The target is the abasic site processing protein from Gammaproteobacteria: MCGRFTRDFTWQQVREFSHMLDLVVPAEDPAPAWNIAPTDPHPVIVAHGDGGLVQEMRWGLLPPWQKDTKLAFATINARLESVAEKPAFRGAWKQRRAIVPASGYYEWPVIDGKKRPHWIRLAESPVMLFGGVWETRSDGAGGSLLTYSIVTRAADPVIRPVHDRMPLILPPEVLQDWLHGDAEQAMAIAHAVPEPALVFHEVGAAVGNVRNQGAQLIEPLACPADGLFP

The starting binder is a 122-residue nanobody: EVQLVESGGGLVQPGGSLTLSCAASGFTLSKYAMAWYRQAPGKKRELVAGINKLGVIKYADSVKGRFTISRDNAKNSVYLQMNSLRAEDTAVYYCAASERGSTNKEGRFDYWGQGTLVTVSS

Here is the predicted structure of the unmutated complex.
Amino acid sequence: MCGRFTRDFTWQQVREFSHMLDLVVPAEDPAPAWNIAPTDPHPVIVAHGDGGLVQEMRWGLLPPWQKDTKLAFATINARLESVAEKPAFRGAWKQRRAIVPASGYYEWPVIDGKKRPHWIRLAESPVMLFGGVWETRSDGAGGSLLTYSIVTRAADPVIRPVHDRMPLILPPEVLQDWLHGDAEQAMAIAHAVPEPALVFHEVGAAVGNVRNQGAQLIEPLACPADGLFP
Amino acid sequence: EVQLVESGGGLVQPGGSLTLSCAASGFTLSKYAMAWYRQAPGKKRELVAGINKLGVIKYADSVKGRFTISRDNAKNSVYLQMNSLRAEDTAVYYCAASERGSTNKEGRFDYWGQGTLVTVSS
């Protein structure tokens, strides 16, 4: 389960990486965050006009029938294998796909009987783009509550030592068609994406507590003797 | 100089078949999203079929199952096989290329051919 990730980028970096998409971004860069957890707000890219627009959303998609706004951990990820069929996701898959910008994400492989967190990122880019889906509902005060889920798939071989699932990572070439295509094209894109060039290193256990924050959370362990390596 | 040249249009009876060809020069076709568009008299130009940089194919609903887009990198060409043609398929067919890789938005296509006329008439 992809349950934690990082945001440490500028909108210039996102635009440069996604230059094939005409993207409307906020005036100010997002505040960095090194331990994003379910319910946290995050800037998410959605279809707008012929391109994309950044909107703030809460992590943890609220299904259309849910009366309250309580987090359901089952909806922080949407498995590619069932996203088009599951009632919580199928409407969003058809009409409300998203792109979730991140700088990296965490997973907790079990090594020597212990959960040992690793930070995973693209080798050659400060920005990675997750495929997602989103929903909207009234907030009861004349506004909207926007929520999203990250699409996951079976891990590529490079990540399999760390975890058997990974986020769907989109290359810039498909962003336009991911946002604006139909559900059938989006599924075909998801199965055609190349293996991303991922690297990872072990980090300290402090990231396990969602209340811990700061750039130090992604620092490699000072002596990474028996951690996993790409 | 980038050029797209369509060929293969003509007059055909309903139920017939045609193959359209689009020869590209001045660029490597596999590095672009490619599409066929068509425009009937008095109508907006519409997507018929597209193939993106990853090779993912999309068809308009009106042609799905009857038309097949394909790409031949050795000949730097893209093709549209049109089977079971109908009167409503009568249009000028345009080949288009997108460097940015979109197959869903007409405004994203940077290069266009001059078009080839297909007439389906008894």

The site combines a largely helical stretch of the target, from Glu173 to Ala192, with loops carrying Met20, Asp22 and Asp50. The nanobody's CDR2 covers the nonpolar Val174, Ala188, Ile189 and Ala192, while CDR3 faces the acidic loops and the polar Gln176, Asp177 and Gln185. Numbering is sequential along each chain and follows no antibody scheme. All structures and binding outcomes here are computed, not measured. Each mutant is compared with the reference, meaning the best design so far.

The first mutant changes arginine 100 to tryptophan, threonine 103 to asparagine and asparagine 104 to tyrosine, and is expected to be a weaker binder. In the reference's CDR3, Arg100 rests against the target's Met20, while Thr103 and Asn104 both hydrogen bond to the target's Asp177 and Gln185. Larger side chains may disrupt that network, but the mutant cannot be placed reliably, so its contacts are unknown.

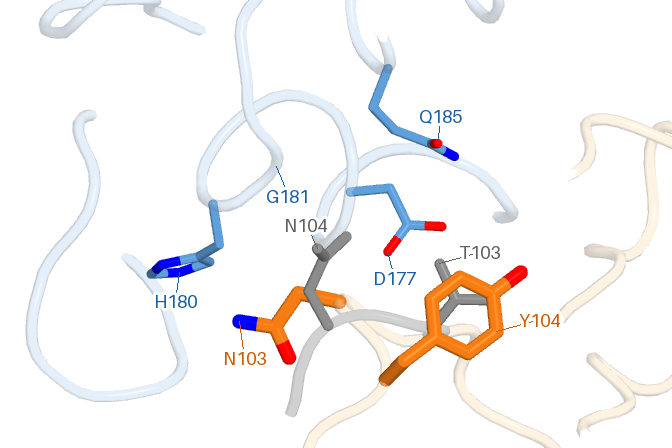
Threonine 103 to asparagine and asparagine 104 to tyrosine, with old side chains gray, new ones orange and target residues, including Asp177 and Gln185, blue. These views use one predicted model apiece and draw its polar contacts as dashes; a bond that most other predictions lack is treated as absent in the text.

Combining glycine 101 to tyrosine, threonine 103 to alanine and lysine 105 to histidine is predicted to be harmful. Gly101 only grazes the target's Glu173 and Asp177, whereas Lys105 forms a salt bridge with its Asp50. No dependable binding geometry emerges, though losing the threonine hydroxyl and most of the positive charge plausibly costs polar contacts.

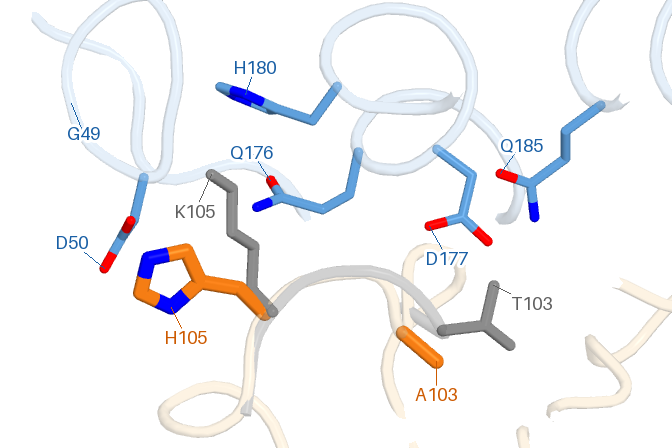
Lysine 105 to histidine and threonine 103 to alanine, overlaid on the reference pose near target Asp50, Asp177 and His180.

Valine 56 to tyrosine with arginine 100 to serine is expected to give a weaker binder. Val56, in CDR2, sits against the target's Ala188 and Ile189. Tyrosine could be too large there, and serine too short to reach the target's Met20, but the mutant's placement is too uncertain to tell.

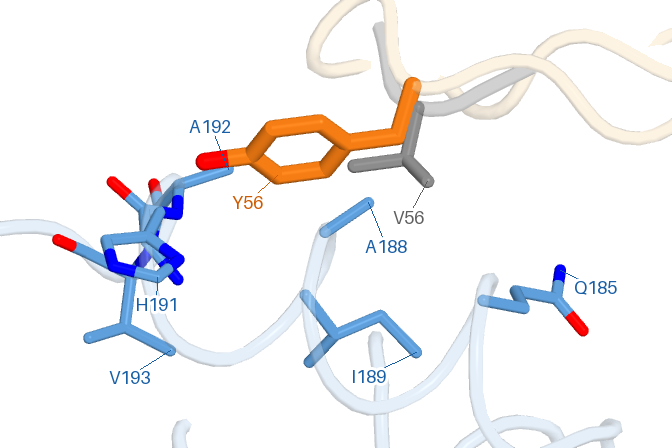
Valine 56 to tyrosine, overlaid on the reference pose beside target Ala188, Ile189 and Ala192.

Pairing valine 56 to serine with asparagine 104 to tyrosine is predicted to be harmful. This puts a small polar group where valine makes a nonpolar contact, and removes the amide that bonds to the target's Asp177 and Gln185. Either could matter, and there is no trustworthy complex to inspect.

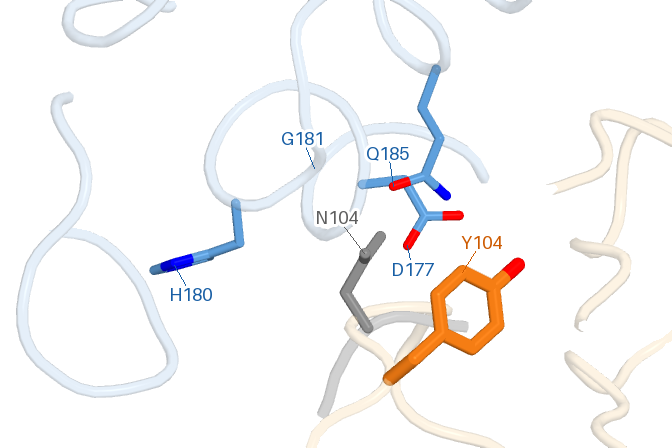
Asparagine 104 to tyrosine, with target Asp177, His180, Gly181 and Gln185.

A mutant carrying valine 56 to phenylalanine, lysine 58 to histidine and asparagine 104 to leucine is expected to bind more weakly. The reference's Lys58, in CDR2, pairs with the target's Asp182. The new contacts are unresolved, but a mostly neutral histidine would likely give up that salt bridge, and leucine cannot reproduce asparagine's side-chain hydrogen bonds.

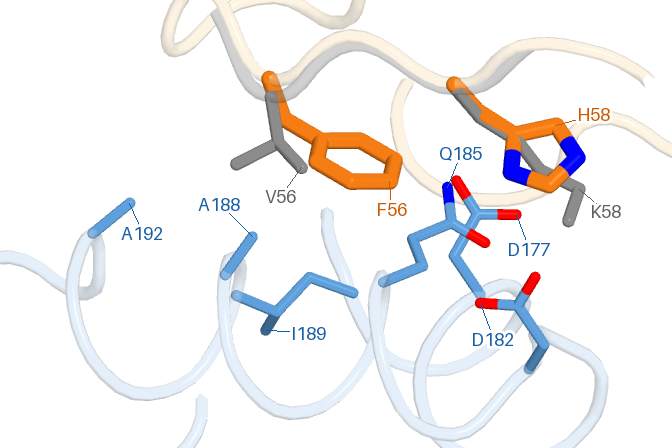
Valine 56 to phenylalanine and lysine 58 to histidine, overlaid on the reference pose near target Asp182, Gln185 and Ile189.

Asparagine 52 to proline, on its own, is predicted to be harmful. This CDR2 residue only brushes the target's Val174, Asp177 and Ile189, so its contacts explain little, and the mutant has no settled pose. Proline restricts the backbone and lacks an amide hydrogen, so it may distort the loop.

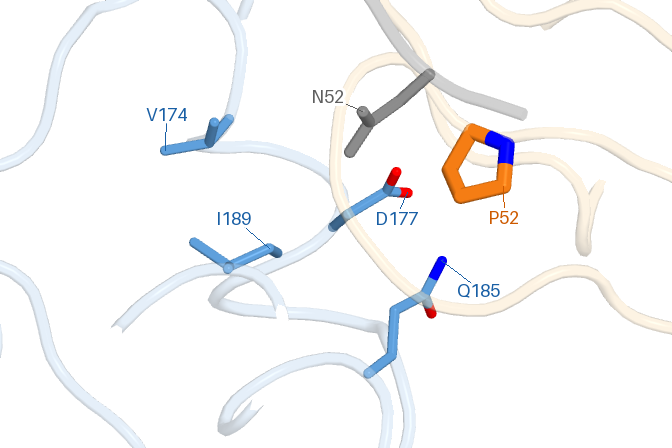
Asparagine 52 to proline, with target Val174, Asp177 and Ile189.

Taken together, valine 56 to lysine, threonine 103 to asparagine and arginine 108 to histidine are expected to weaken binding. Arg108, in CDR3, makes a salt bridge to the target's Asp22 and a hydrogen bond to its Asp50 backbone. Histidine may fall short of both, while lysine brings charge to a nonpolar patch, although no reliable structure confirms either idea.

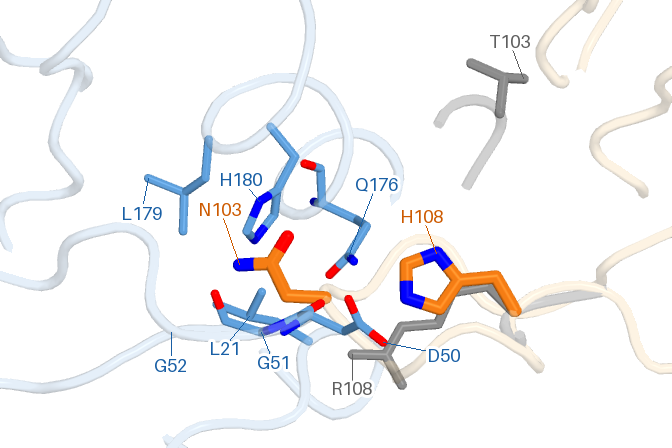
Arginine 108 to histidine and threonine 103 to asparagine, overlaid on the reference pose near target Asp50, Gln176 and His180.

Serine 98 to alanine plus threonine 103 to asparagine is predicted to be harmful, and leaves the binding mode uncertain. Ser98, in CDR3, has no persistent target contact, so suspicion falls on Thr103 and its bonds to the target's Asp177 and Gln185. An effect of alanine on loop shape remains possible.

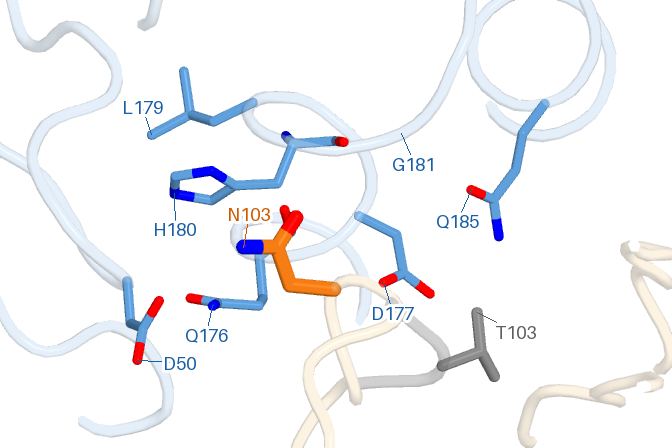
Threonine 103 to asparagine, overlaid on the reference pose beside target Asp177 and Gln185.

With arginine 100 to leucine and asparagine 104 to glutamine, the nanobody is expected to be a weaker binder. Glutamine keeps the amide but adds a methylene, which might misalign it with the target's Asp177 and Gln185. However, the residue facing the target's Met20 changes too, and the new geometry is undetermined.

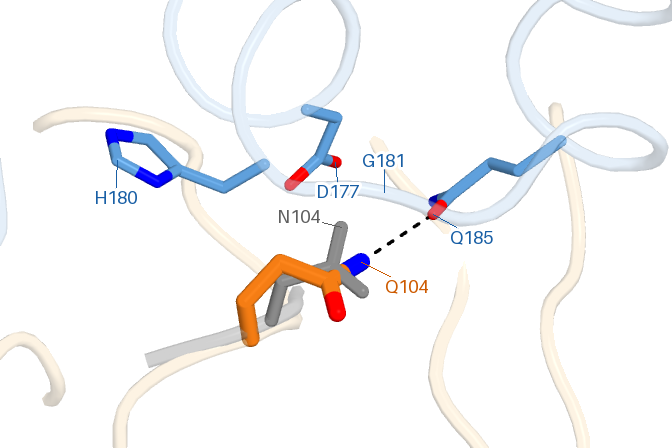
Asparagine 104 to glutamine, with target Asp177, His180 and Gln185.

The single mutation valine 56 to tryptophan is predicted to be harmful. Here the effect belongs to position 56 alone. No convincing pose results, but a reasonable inference is that compact valine fits against the target's Ala188 and Ile189 in a way that an indole cannot.

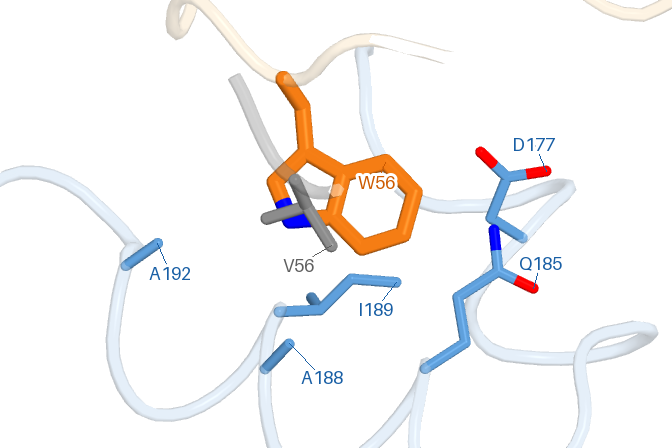
Valine 56 to tryptophan, with target Ala188, Ile189 and Ala192.

Changing arginine 100 to tyrosine, serine 102 to glycine and asparagine 104 to tryptophan is expected to yield a weaker binder. The original residues contact the target at Met20, Gln176 and the Asp177/Gln185 pair, respectively. With three CDR3 changes and no clear placement, the cause cannot be assigned.

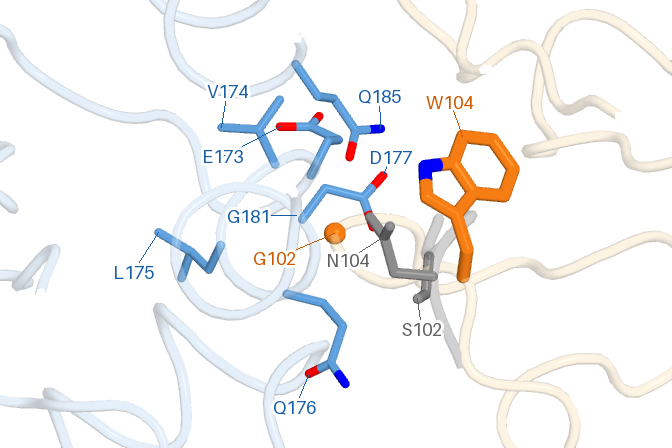
Asparagine 104 to tryptophan and serine 102 to glycine, overlaid on the reference pose near target Gln176, Asp177 and Gln185.

Isoleucine 57 to threonine with glycine 107 to arginine is predicted to be helpful, and this mutant replaces the starting design as the reference. Position 57, in CDR2, makes no lasting target contact either way. Neither does Gly107, in CDR3, but Arg107 reaches the target's Asp50 and forms a salt bridge, while neighboring Arg108 loses touch with the target's Gln176. Added positive charge beside an acidic loop is the likelier explanation, though neither mutation is tested alone.

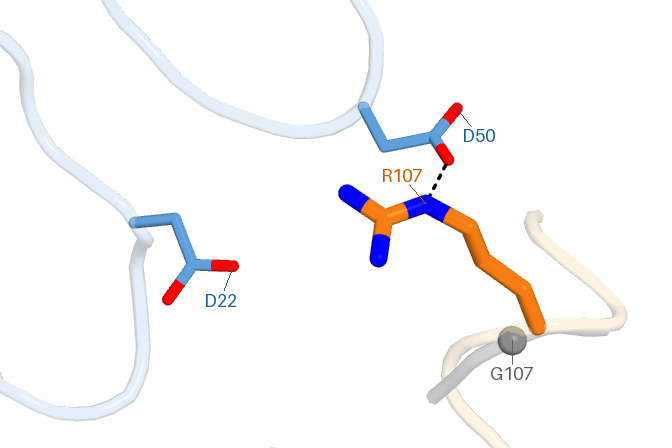
Glycine 107 to arginine, with target Asp22 and Asp50.

On that background, serine 102 to glycine alone is expected to give a much stronger binder, and it is carried forward. Serine leans on the target's Gln176, whereas glycine only skims Gln176 and Asp177. The gains appear elsewhere: the binder's Asn52 hydrogen bonds to Asp177, and its Arg108 regains Gln176 and bonds to the target's Met20 backbone, although Leu54 loses the target's Ala192. Glycine probably gives CDR3 room or flexibility to settle better. Its earlier appearance in a mutant predicted to be weaker may reflect the accompanying mutations or the different background.

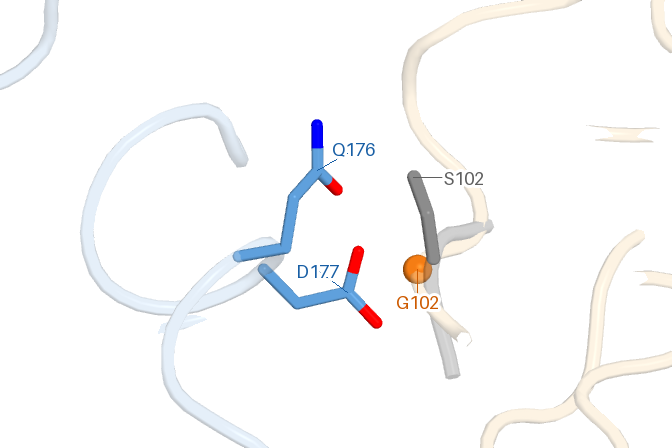
Serine 102 to glycine, with target Gln176 and Asp177.

The combination of threonine 103 to phenylalanine, lysine 105 to serine and arginine 108 to phenylalanine is predicted to be very harmful, so the reference stands. Phe103 loses threonine's hydrogen bonds to the target's Asp177 and Gln185, and Ser105 no longer holds its Asp50 or His180. Phe108 still lies against Asp50 but lacks arginine's salt bridge and hydrogen bonds.

Elsewhere, the binder's Asn52 and Asn104 lose their bonds to Asp177, Arg100 trades the target's Asp22 for Met20, and Lys58 gains a salt bridge to the target's Asp182. Stripping so much polar chemistry from an acidic site probably accounts for the drop.

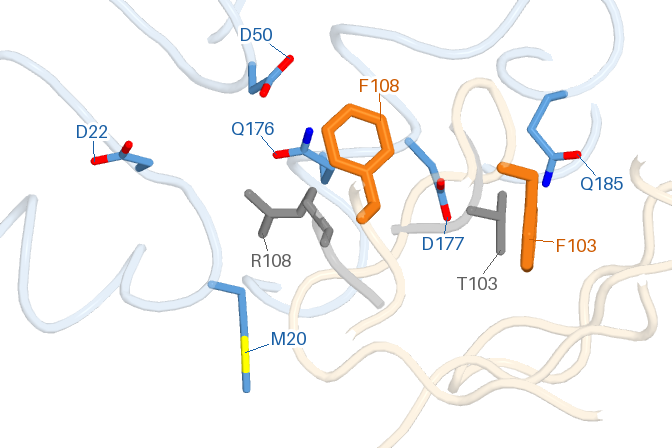
Arginine 108 to phenylalanine and threonine 103 to phenylalanine, with target Asp22, Asp50, Asp177 and Gln185.

Lysine 53 to valine, leucine 54 to tyrosine and arginine 108 to tyrosine are together predicted to be helpful, and all are kept. In CDR2, Val53 retains contact with the target's Glu173 but not Met20. Leu54 touches the target's Val174, Val193 and Pro194, whereas Tyr54 spreads across Pro171, Glu173, Val174, Ala192 and Pro194 and hydrogen bonds to Glu173.

In CDR3, Tyr108 keeps the target's Gln176 contact and Asp50 backbone bond, but gives up its Asp22 and Met20. The binder's Arg107 now pairs with Asp22, and Lys105 with Asp50. Asn104 gains a backbone hydrogen bond to the target's Asp177 while leaving His180, and Asn52 loses its Asp177 bond. The broader footprint of Tyr54 and the redistributed salt bridges may both contribute, but their shares cannot be separated.

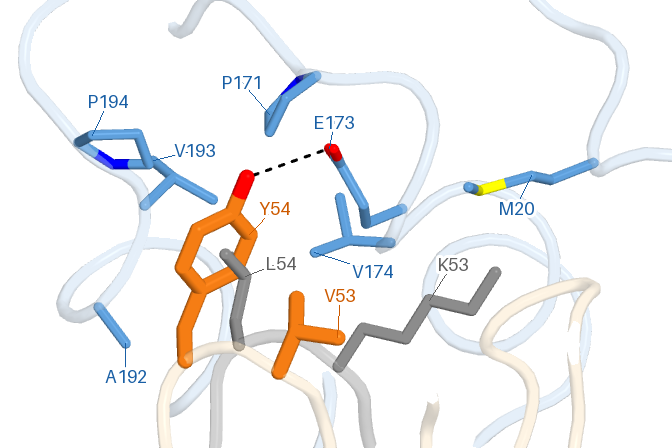
Leucine 54 to tyrosine and lysine 53 to valine, with target Pro171, Glu173, Val174 and Pro194.

That mutant is the best design overall, with a confidently modelled interface, and is expected to be a much stronger binder than the start. It carries Val53, Tyr54, Thr57, Gly102, Arg107 and Tyr108: EVQLVESGGGLVQPGGSLTLSCAASGFTLSKYAMAWYRQAPGKKRELVAGINVYGVTKYADSVKGRFTISRDNAKNSVYLQMNSLRAEDTAVYYCAASERGGTNKERYFDYWGQGTLVTVSS

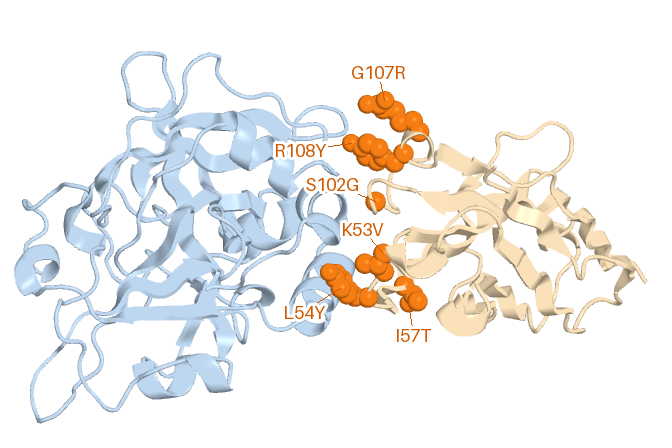
The whole final complex, with the target pale blue, the binder pale orange and side chains that differ from the start as orange spheres.

Against this target, the predictions favor a compact polar center in CDR3: Thr103 and Asn104 bonding to the target's Asp177 and Gln185, with glycine beside them at 102. They favor positive side chains at binder positions 105 and 107, facing the target's acidic loops, and in that setting position 108 can be a tyrosine that preserves the bond to the Asp50 backbone. In CDR2, the preferred design has a small nonpolar valine at 56 and a broad, hydrogen-bonding aromatic at 54.

The predictions argue most directly against proline at 52 and tryptophan at 56. Every other replacement tried at 56, and every one at 103, 104 or 105, also belongs to a mutant expected to bind more weakly, though always alongside other mutations.